# A minibinder against a Roadblock/LAMTOR2 domain

The target is a Roadblock/LAMTOR2 domain-containing protein from unclassified Nitrospirota: MIFSEILKRIVDEEKDAMGIAIVGMDGIVVEERVVEHNIDLASISAEYSSVLKDIDRVSDSLKFGAVKELVVITDKAIILMKGINKDYFIIFAIRPDGNIGKGRFLIRRELPKLEKEL

The starting binder has 91 residues: SRRERLRRALREAIERIARAFVEEGGSEEARRRAAREAGRAILEILREFEVEVPFERYDFEDLVASSLKEYGSKSLEEIVEEIVETLMRAV

Predicted complex (target, then binder):
């Protein structure tokens, strides 16, 4: 309930949202909200969680600590990933011409609540 | 009300800064300058109104810089209103 309310607020305010999810580092989706039915948010979450784990391993081995944010900008989507804690992160898929700075702002607004609940 | 005064203060500051961005040609440098000015102004206004938020100056800079990229596909008035609405929903 709290997670669905948080994700709903973010999506309702970002008109370019394609979907958003809270995902474990193991690739398991905790909560999701799909906006565009033509995207496979589960696959996005699973595939990009694998990428994030690899980047996190590299950052750790280089002694840079935890990855806080990863952004992938593609022709068809912006994939914004922000760490909640060491075990969970948020994935926000936004249209390629979307306002990514607003996306970051909205996640930052909700991050304290997510940190408390996870 | 205090909330209405806050909204008006934010709108006035952001609108002034956004107009300067357009008057400077809407260039990338003008956009980055406007974003920095807006970040400082927003933070100062929130402090003046004693509003505590989980944001730093760069969060506001990033919001404004990214929003001004939409100039052309959106009017300046639409961009300003969206920024103000986003800020007001965060306070």
């Amino acid at each position: 309930m709290i997670f669905s309310e948080i994700l709903k607020r973010i999506v309702d305010e970002e008109k370019d949202a394609m979907g958003i999810a809270i995902v474990g580092m193991d690739g398991i989706v905790v909560e999701e909200r799909v906006v565009e039915h033509n995207i496979d948010l589960a696959s996005i979450s699973a595939e990009y969680s694998s990428v994030l784990k690899d980047i996190d391993r590299v950052s750790d081995s280089l002694k840079f600590g935890a990855v806080k944010e990863l952004v992938v900008i593609t022709d068809k989507a912006i994939i914004l990933m922000k760490g909640i804690n060491k075990d969970y992160f948020i994935i926000f898929a936004i249209r390629p011409d979307g306002n990514i700075g607003k996306g970051r702002f909205l996640i930052r607004r909700e991050l304290p609540k997510l940190e408390k609940e996870l | 009300s205090r909330r209405e005064r806050l909204r008006r203060a934010l709108r006035e500051a952001i609108e002034r800064i956004a107009r300067a961005f357009v008057e400077e040609g809407g260039s990338e440098e003008a956009r980055r300058r406007a974003a920095r000015e807006a970040g400082r102004a927003i933070l100062e206004i929130l402090r003046e109104f004693e509003v505590e938020v989980p944001f730093e100056r760069y969060d506001f800079e990033d919001l404004v810089a990214s929003s001004l990229k939409e100039y052309g596909s959106k009017s300046l008035e639409e961009i300003v209103e969206e920024i103000v609405e986003t800020l007001m929903r965060a306070v």

The site centres on a target helix bearing G101, the aromatic F105 and the basic K102, R104, R108 and R109. Beside it lie the target's loop residues D16, D97 and N99, and its helical E13. The binder meets this surface with its third and fourth helices and adjoining loops.

All structures and outcomes here come from computation, not experiment. Each candidate is compared with the parent sequence, meaning the best design so far.

## Around target F105

The first candidate, L87W, replaces a fourth-helix leucine that rests against target F105. Swap in tryptophan and the design ends up a weaker binder in the prediction. W87 makes no lasting contact, probably because its ring cannot fit where leucine does. Although binder E82 gains a salt bridge to target K102, the mutation is dropped.

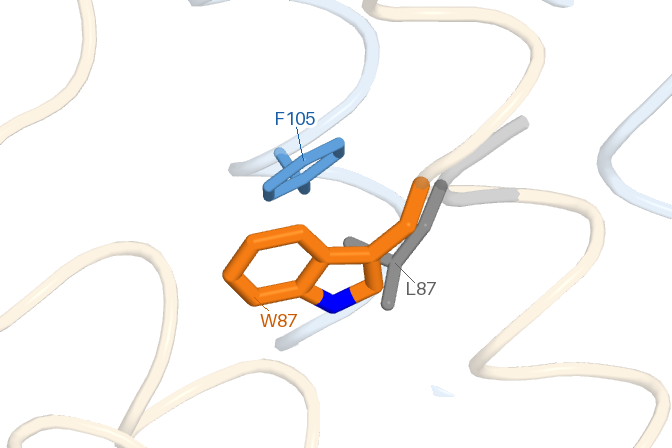
L87W beside target F105, with the old side chain gray, the new one orange and the target blue. These views use one predicted model apiece and draw its polar contacts as dashes; some don't hold up in repeat predictions, and the text doesn't count them.

In R31A+F60Y+L63F+S73K, the third helix's F60 and L63 start against target F105, with L63 also meeting target K102, while R31 and S73 have no steady partner. When these mutations are introduced, predicted binding improves, and the candidate becomes the parent sequence. Y60 and F63 keep those contacts, F63 adds target G101, and A31 stays unengaged. Binder K73 and E82 form salt bridges with target D97 and K102, respectively. Aromatic packing and charge pairing may both help, but their shares cannot be separated.

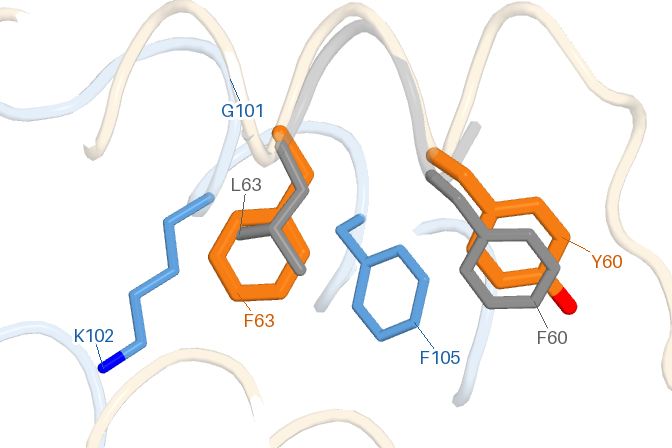
L63F and F60Y with target G101, K102 and F105.

E15A alters a first-helix residue outside the interface. This variant's computed binding is on par with that of the parent sequence. Alanine makes no contact either, which likely explains the indifference, and E15 stays.

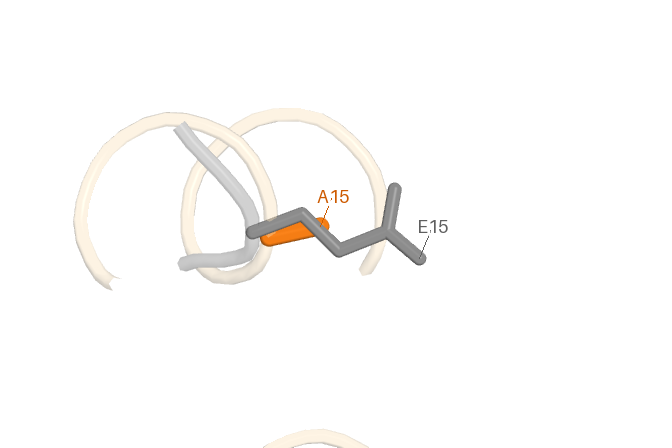
E15A, with no target residue near enough to draw.

Y60W+F63Y+K73R+R89H changes two rings lying on target F105, along with the partners of target D97 and E13. With the parent sequence as the baseline, it sharply lowers predicted affinity and is discarded. Both rings keep their neighbours, R73 switches to target D16, and H89 only grazes target E13 and R109. Binder E82 also stops packing against target K102. Crowding by the larger rings or loss of the E13 salt bridge could be responsible.

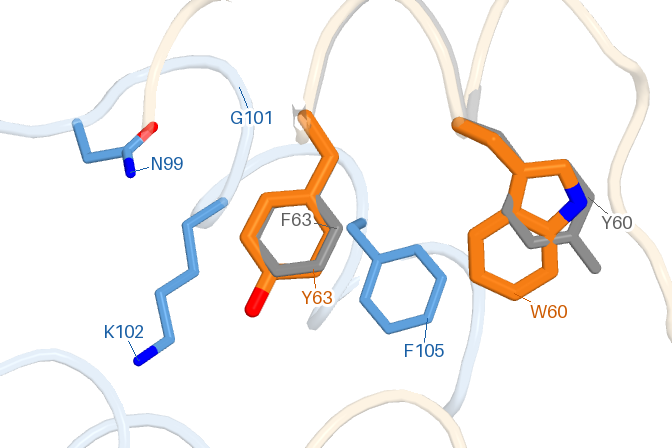
F63Y and Y60W with target N99, G101, K102 and F105.

## Between target F105 and R108

Consider F55D+D59P+Y60A+E82D. Beforehand, loop residue F55 lies across target F105, R108 and R109, D59 pairs with target R108, Y60 touches target F105, and E82 engages target K102. Modelled affinity is lowered, so the parent sequence stands. D55 loses steady contact, P59 trades its salt bridge for contact with target F105, and A60 hardly reaches that ring, while D82 keeps only its salt bridge. Removing two aromatic side chains is one plausible cause among several.

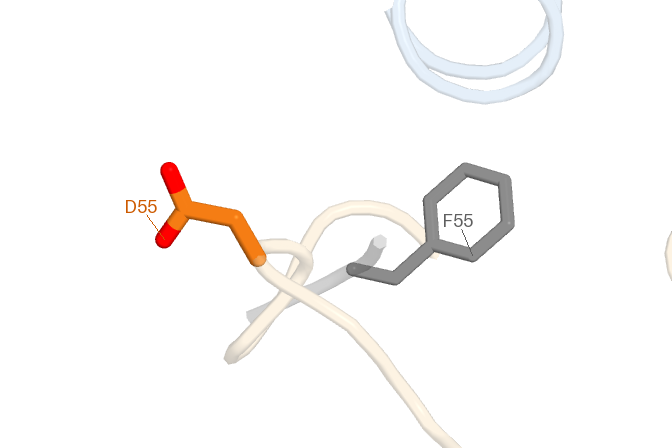
F55D, with the old binder laid onto the new pose and no target residue near enough to draw.

D59E lengthens the third-helix acid paired with target R108. Swap in glutamate and the result is a stronger predicted binder, which is carried forward. E59 keeps the salt bridge and also lies against the arginine, while binder S66 gains a hydrogen bond to target N99 and packing against target G101. The extra methylene probably lets the charges meet while the helix seats more comfortably.

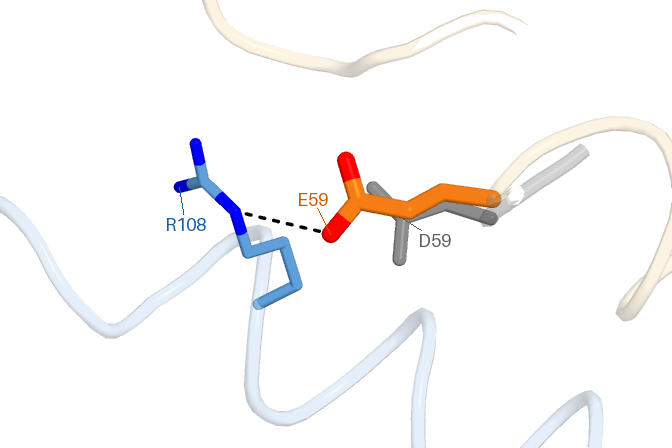
D59E with target R108.

Y60W, now alone, enlarges a ring touching target F105. When it is introduced into the parent sequence, computed binding is greatly weakened, so Y60 remains. W60 still touches F105, binder F63 takes over the packing against target G101 from S66, and these contacts do not explain so large a loss. The indole may be too bulky, which could also have hurt the earlier candidate containing it.

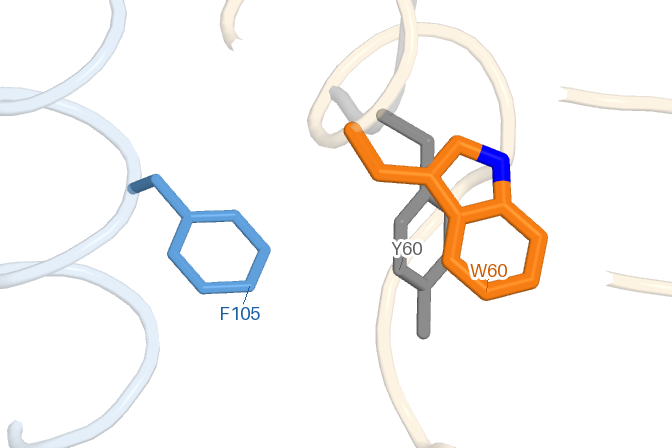
Y60W with target F105.

## The target's D97 loop and the start of its helix

E70Q removes a third-helix charge that sits against target N99 and close to the similarly charged target D16. This variant's predicted binding is stronger, and it becomes the parent sequence. Q70 stays against N99 and hydrogen-bonds to the backbone of target D97, although binder R89 stops packing against target E13. The neutral amide likely relieves repulsion while supplying a hydrogen-bond donor that glutamate lacks.

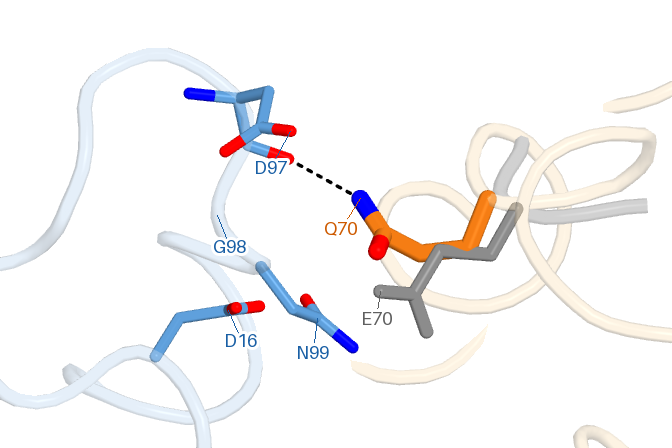
E70Q with target D16, D97, G98 and N99.

F63I replaces the ring lying against target K102 and F105. Taking the parent sequence as the baseline, it lowers expected affinity and is set aside. I63 touches the same two residues, so the difference may lie in shape: a branched side chain offers less flat surface than a phenyl ring.

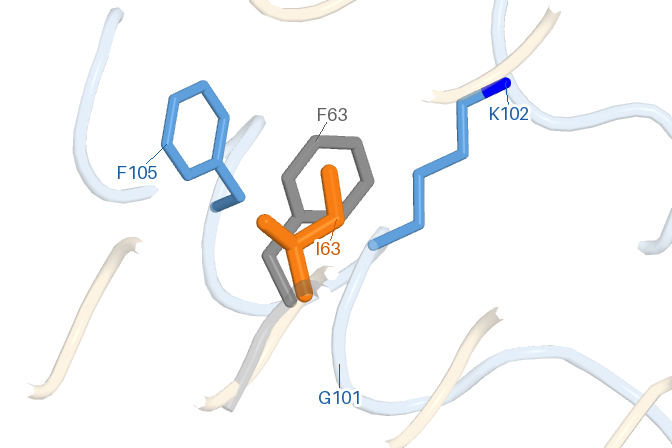
F63I with target G101, K102 and F105.

## Along the target helix, from G101 to R109

Consider P54V, at a loop residue whose backbone hydrogen-bonds to target R108. Predicted affinity is essentially neither raised nor lowered, and proline is retained. V54 makes the same bond, suggesting that the main chain does the work here.

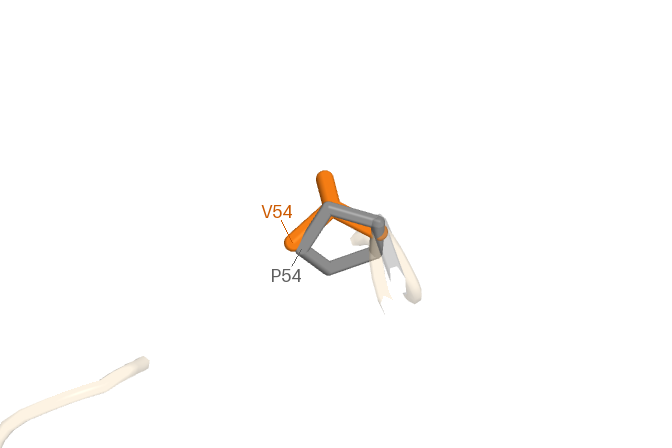
P54V, shown without target residues.

F55Q removes the neighbouring ring that spans target F105, R108 and R109. Swap in glutamine and the modelled binder ends up weaker, so F55 is kept. Q55 reaches the first two but loses R109. An amide is probably a poor substitute for a ring that can lie against both aromatic and arginine side chains.

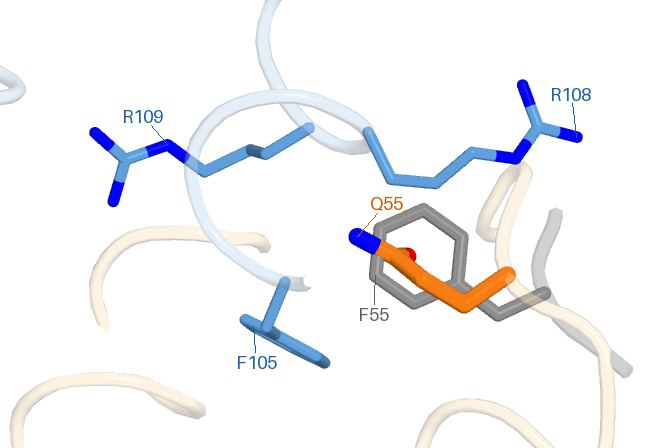
F55Q with target F105, R108 and R109.

S66G strips the side chain from a third-helix serine that nestles against target G101, hydrogen-bonding to its backbone and to target N99. When this mutation is introduced, predicted binding is weakened, and serine stays. G66 only brushes N99, and binder Q70 loses its packing there too. The missing hydrogen bonds are the likely cost, perhaps compounded by glycine's flexibility in a helix.

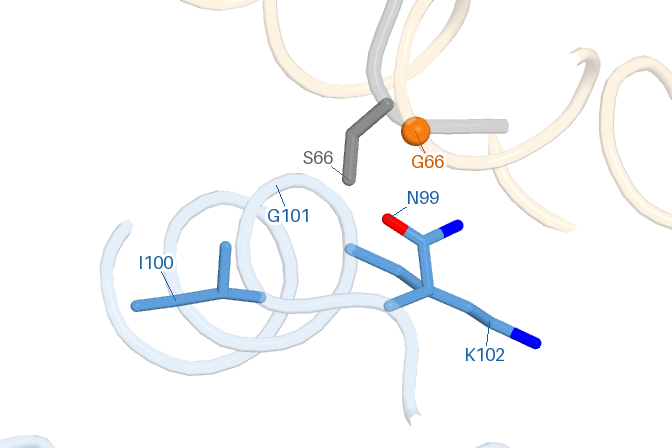
S66G with target N99, I100, G101 and K102.

E59W puts an aromatic residue in place of the acid paired with target R108. The variant's computed binding is weaker than that of the parent sequence, which is retained. W59 leans on target R104 and R108 without a salt bridge. Binder P54 also loses its hydrogen bond, and L87 its contact with target F105. Bulk apparently cannot replace charge pairing here.

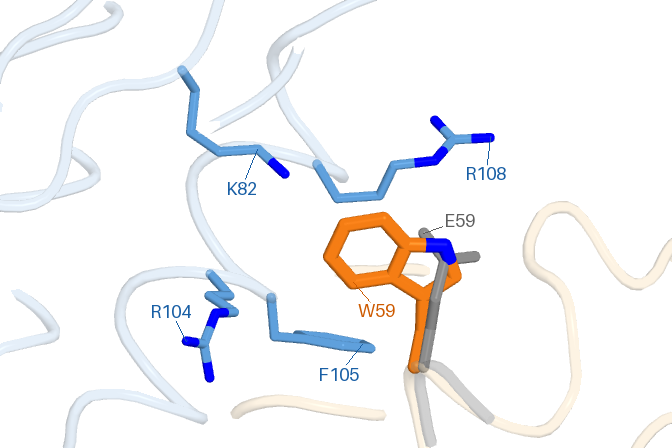
E59W with target K82, R104, F105 and R108.

F55E returns to the ring across target F105, R108 and R109. Against the parent sequence, it lowers predicted affinity and is not adopted. E55 finds no steady partner despite the two nearby arginines. Together with the glutamine and aspartate variants, this suggests that the position needs nonpolar packing more than complementary charge.

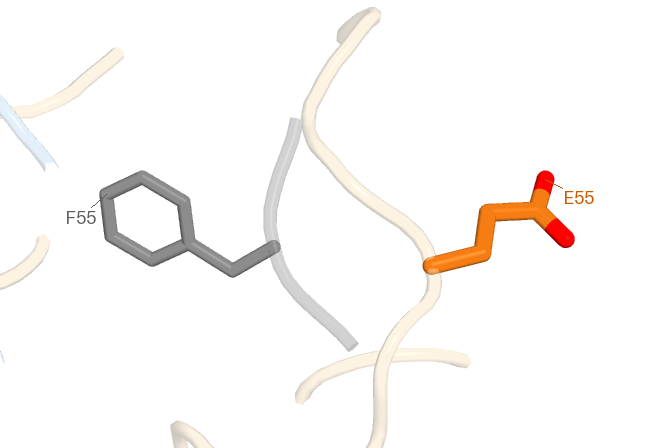
F55E, with the old binder laid onto the new pose and no target residue near enough to draw.

## The binder's third helix and its scaffold

Consider D62P+F63E+S67P+K73G. On the target, R104 pairs with binder D62, K102 and F105 support binder F63, N99 hydrogen-bonds to binder S67, and D16 and D97 both pair with binder K73. Predicted affinity is lowered drastically, and the candidate is rejected. No reliable bound arrangement emerges, so new contacts cannot be assigned. Two prolines may disrupt the helix, while the other mutations place a charge in a packing site and remove salt bridges.

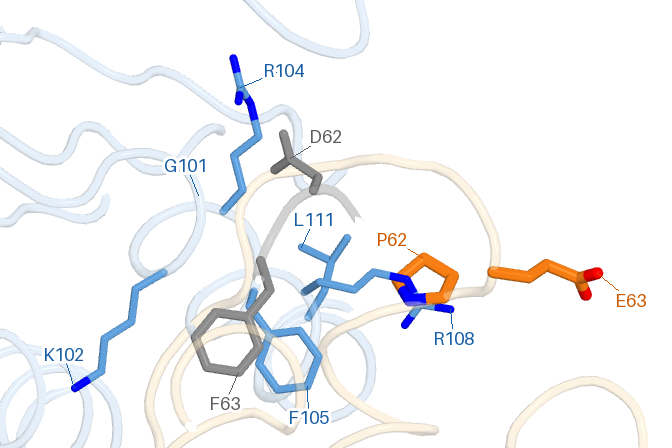
F63E and D62P, laid onto the parent's pose, with target G101, K102, R104, F105, R108 and L111.

V22A trims a first-helix residue with no steady target contact. Swap in alanine and the design is predicted to bind much like the parent sequence, which is kept. A22 is also outside the interface, presumably the reason so little changes.

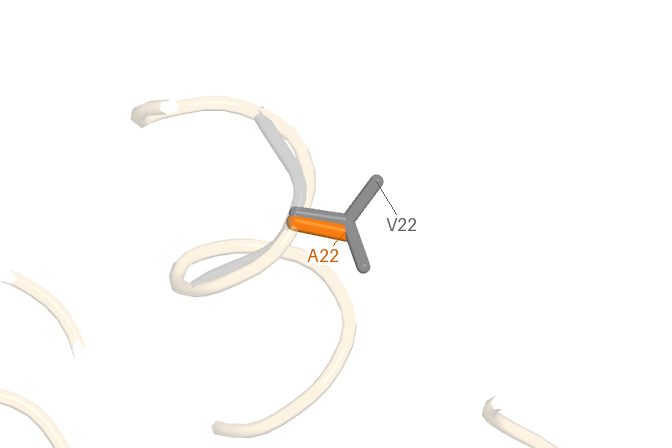
V22A, with no target residue near enough to draw.

## The whole interface

The best design carries R31A+D59E+F60Y+L63F+E70Q+S73K. It is predicted to bind far better than the starting binder, with a confidently modelled interface.

Its sequence is: SRRERLRRALREAIERIARAFVEEGGSEEAARRAAREAGRAILEILREFEVEVPFERYEYEDFVASSLKQYGKKSLEEIVEEIVETLMRAV

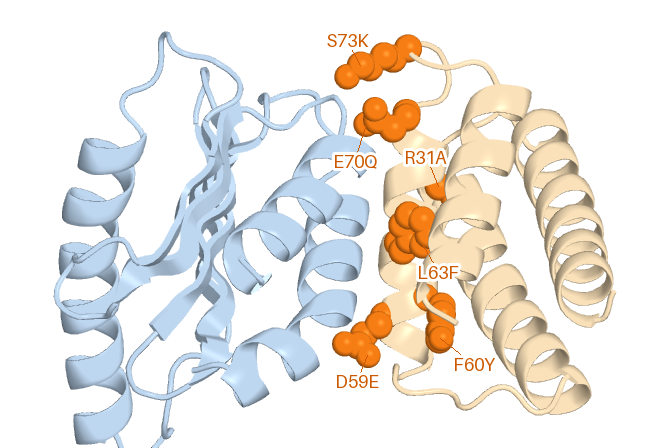
The final complex, with the target pale blue, the binder pale orange and the side chains that differ from the start as orange spheres.

The predictions favor a binder that surrounds target F105 with closely fitted side chains: F55, Y60 and F63, supported by T86, L87 and A90. Phenylalanine outperforms glutamine and glutamate at 55, and isoleucine at 63.

Around this core, the favored design matches the target's charges. Binder E59, D62 and E82 pair with target R108, R104 and K102, respectively, with glutamate preferred to aspartate at 59. Binder K73 meets target D16 and D97, and binder R89 meets target E13, though of these charged positions only 59 is tested alone. Near target N99, the predictions favor neutral hydrogen-bonding residues, namely binder S66 and Q70, accompanied by S67.

They disfavor tryptophan at binder positions 59, 60 and 87, most strongly at 60, as well as glycine at 66 and an acid at 70 beside target D16. Prolines within the third helix are also suspect, although they appear only alongside other mutations.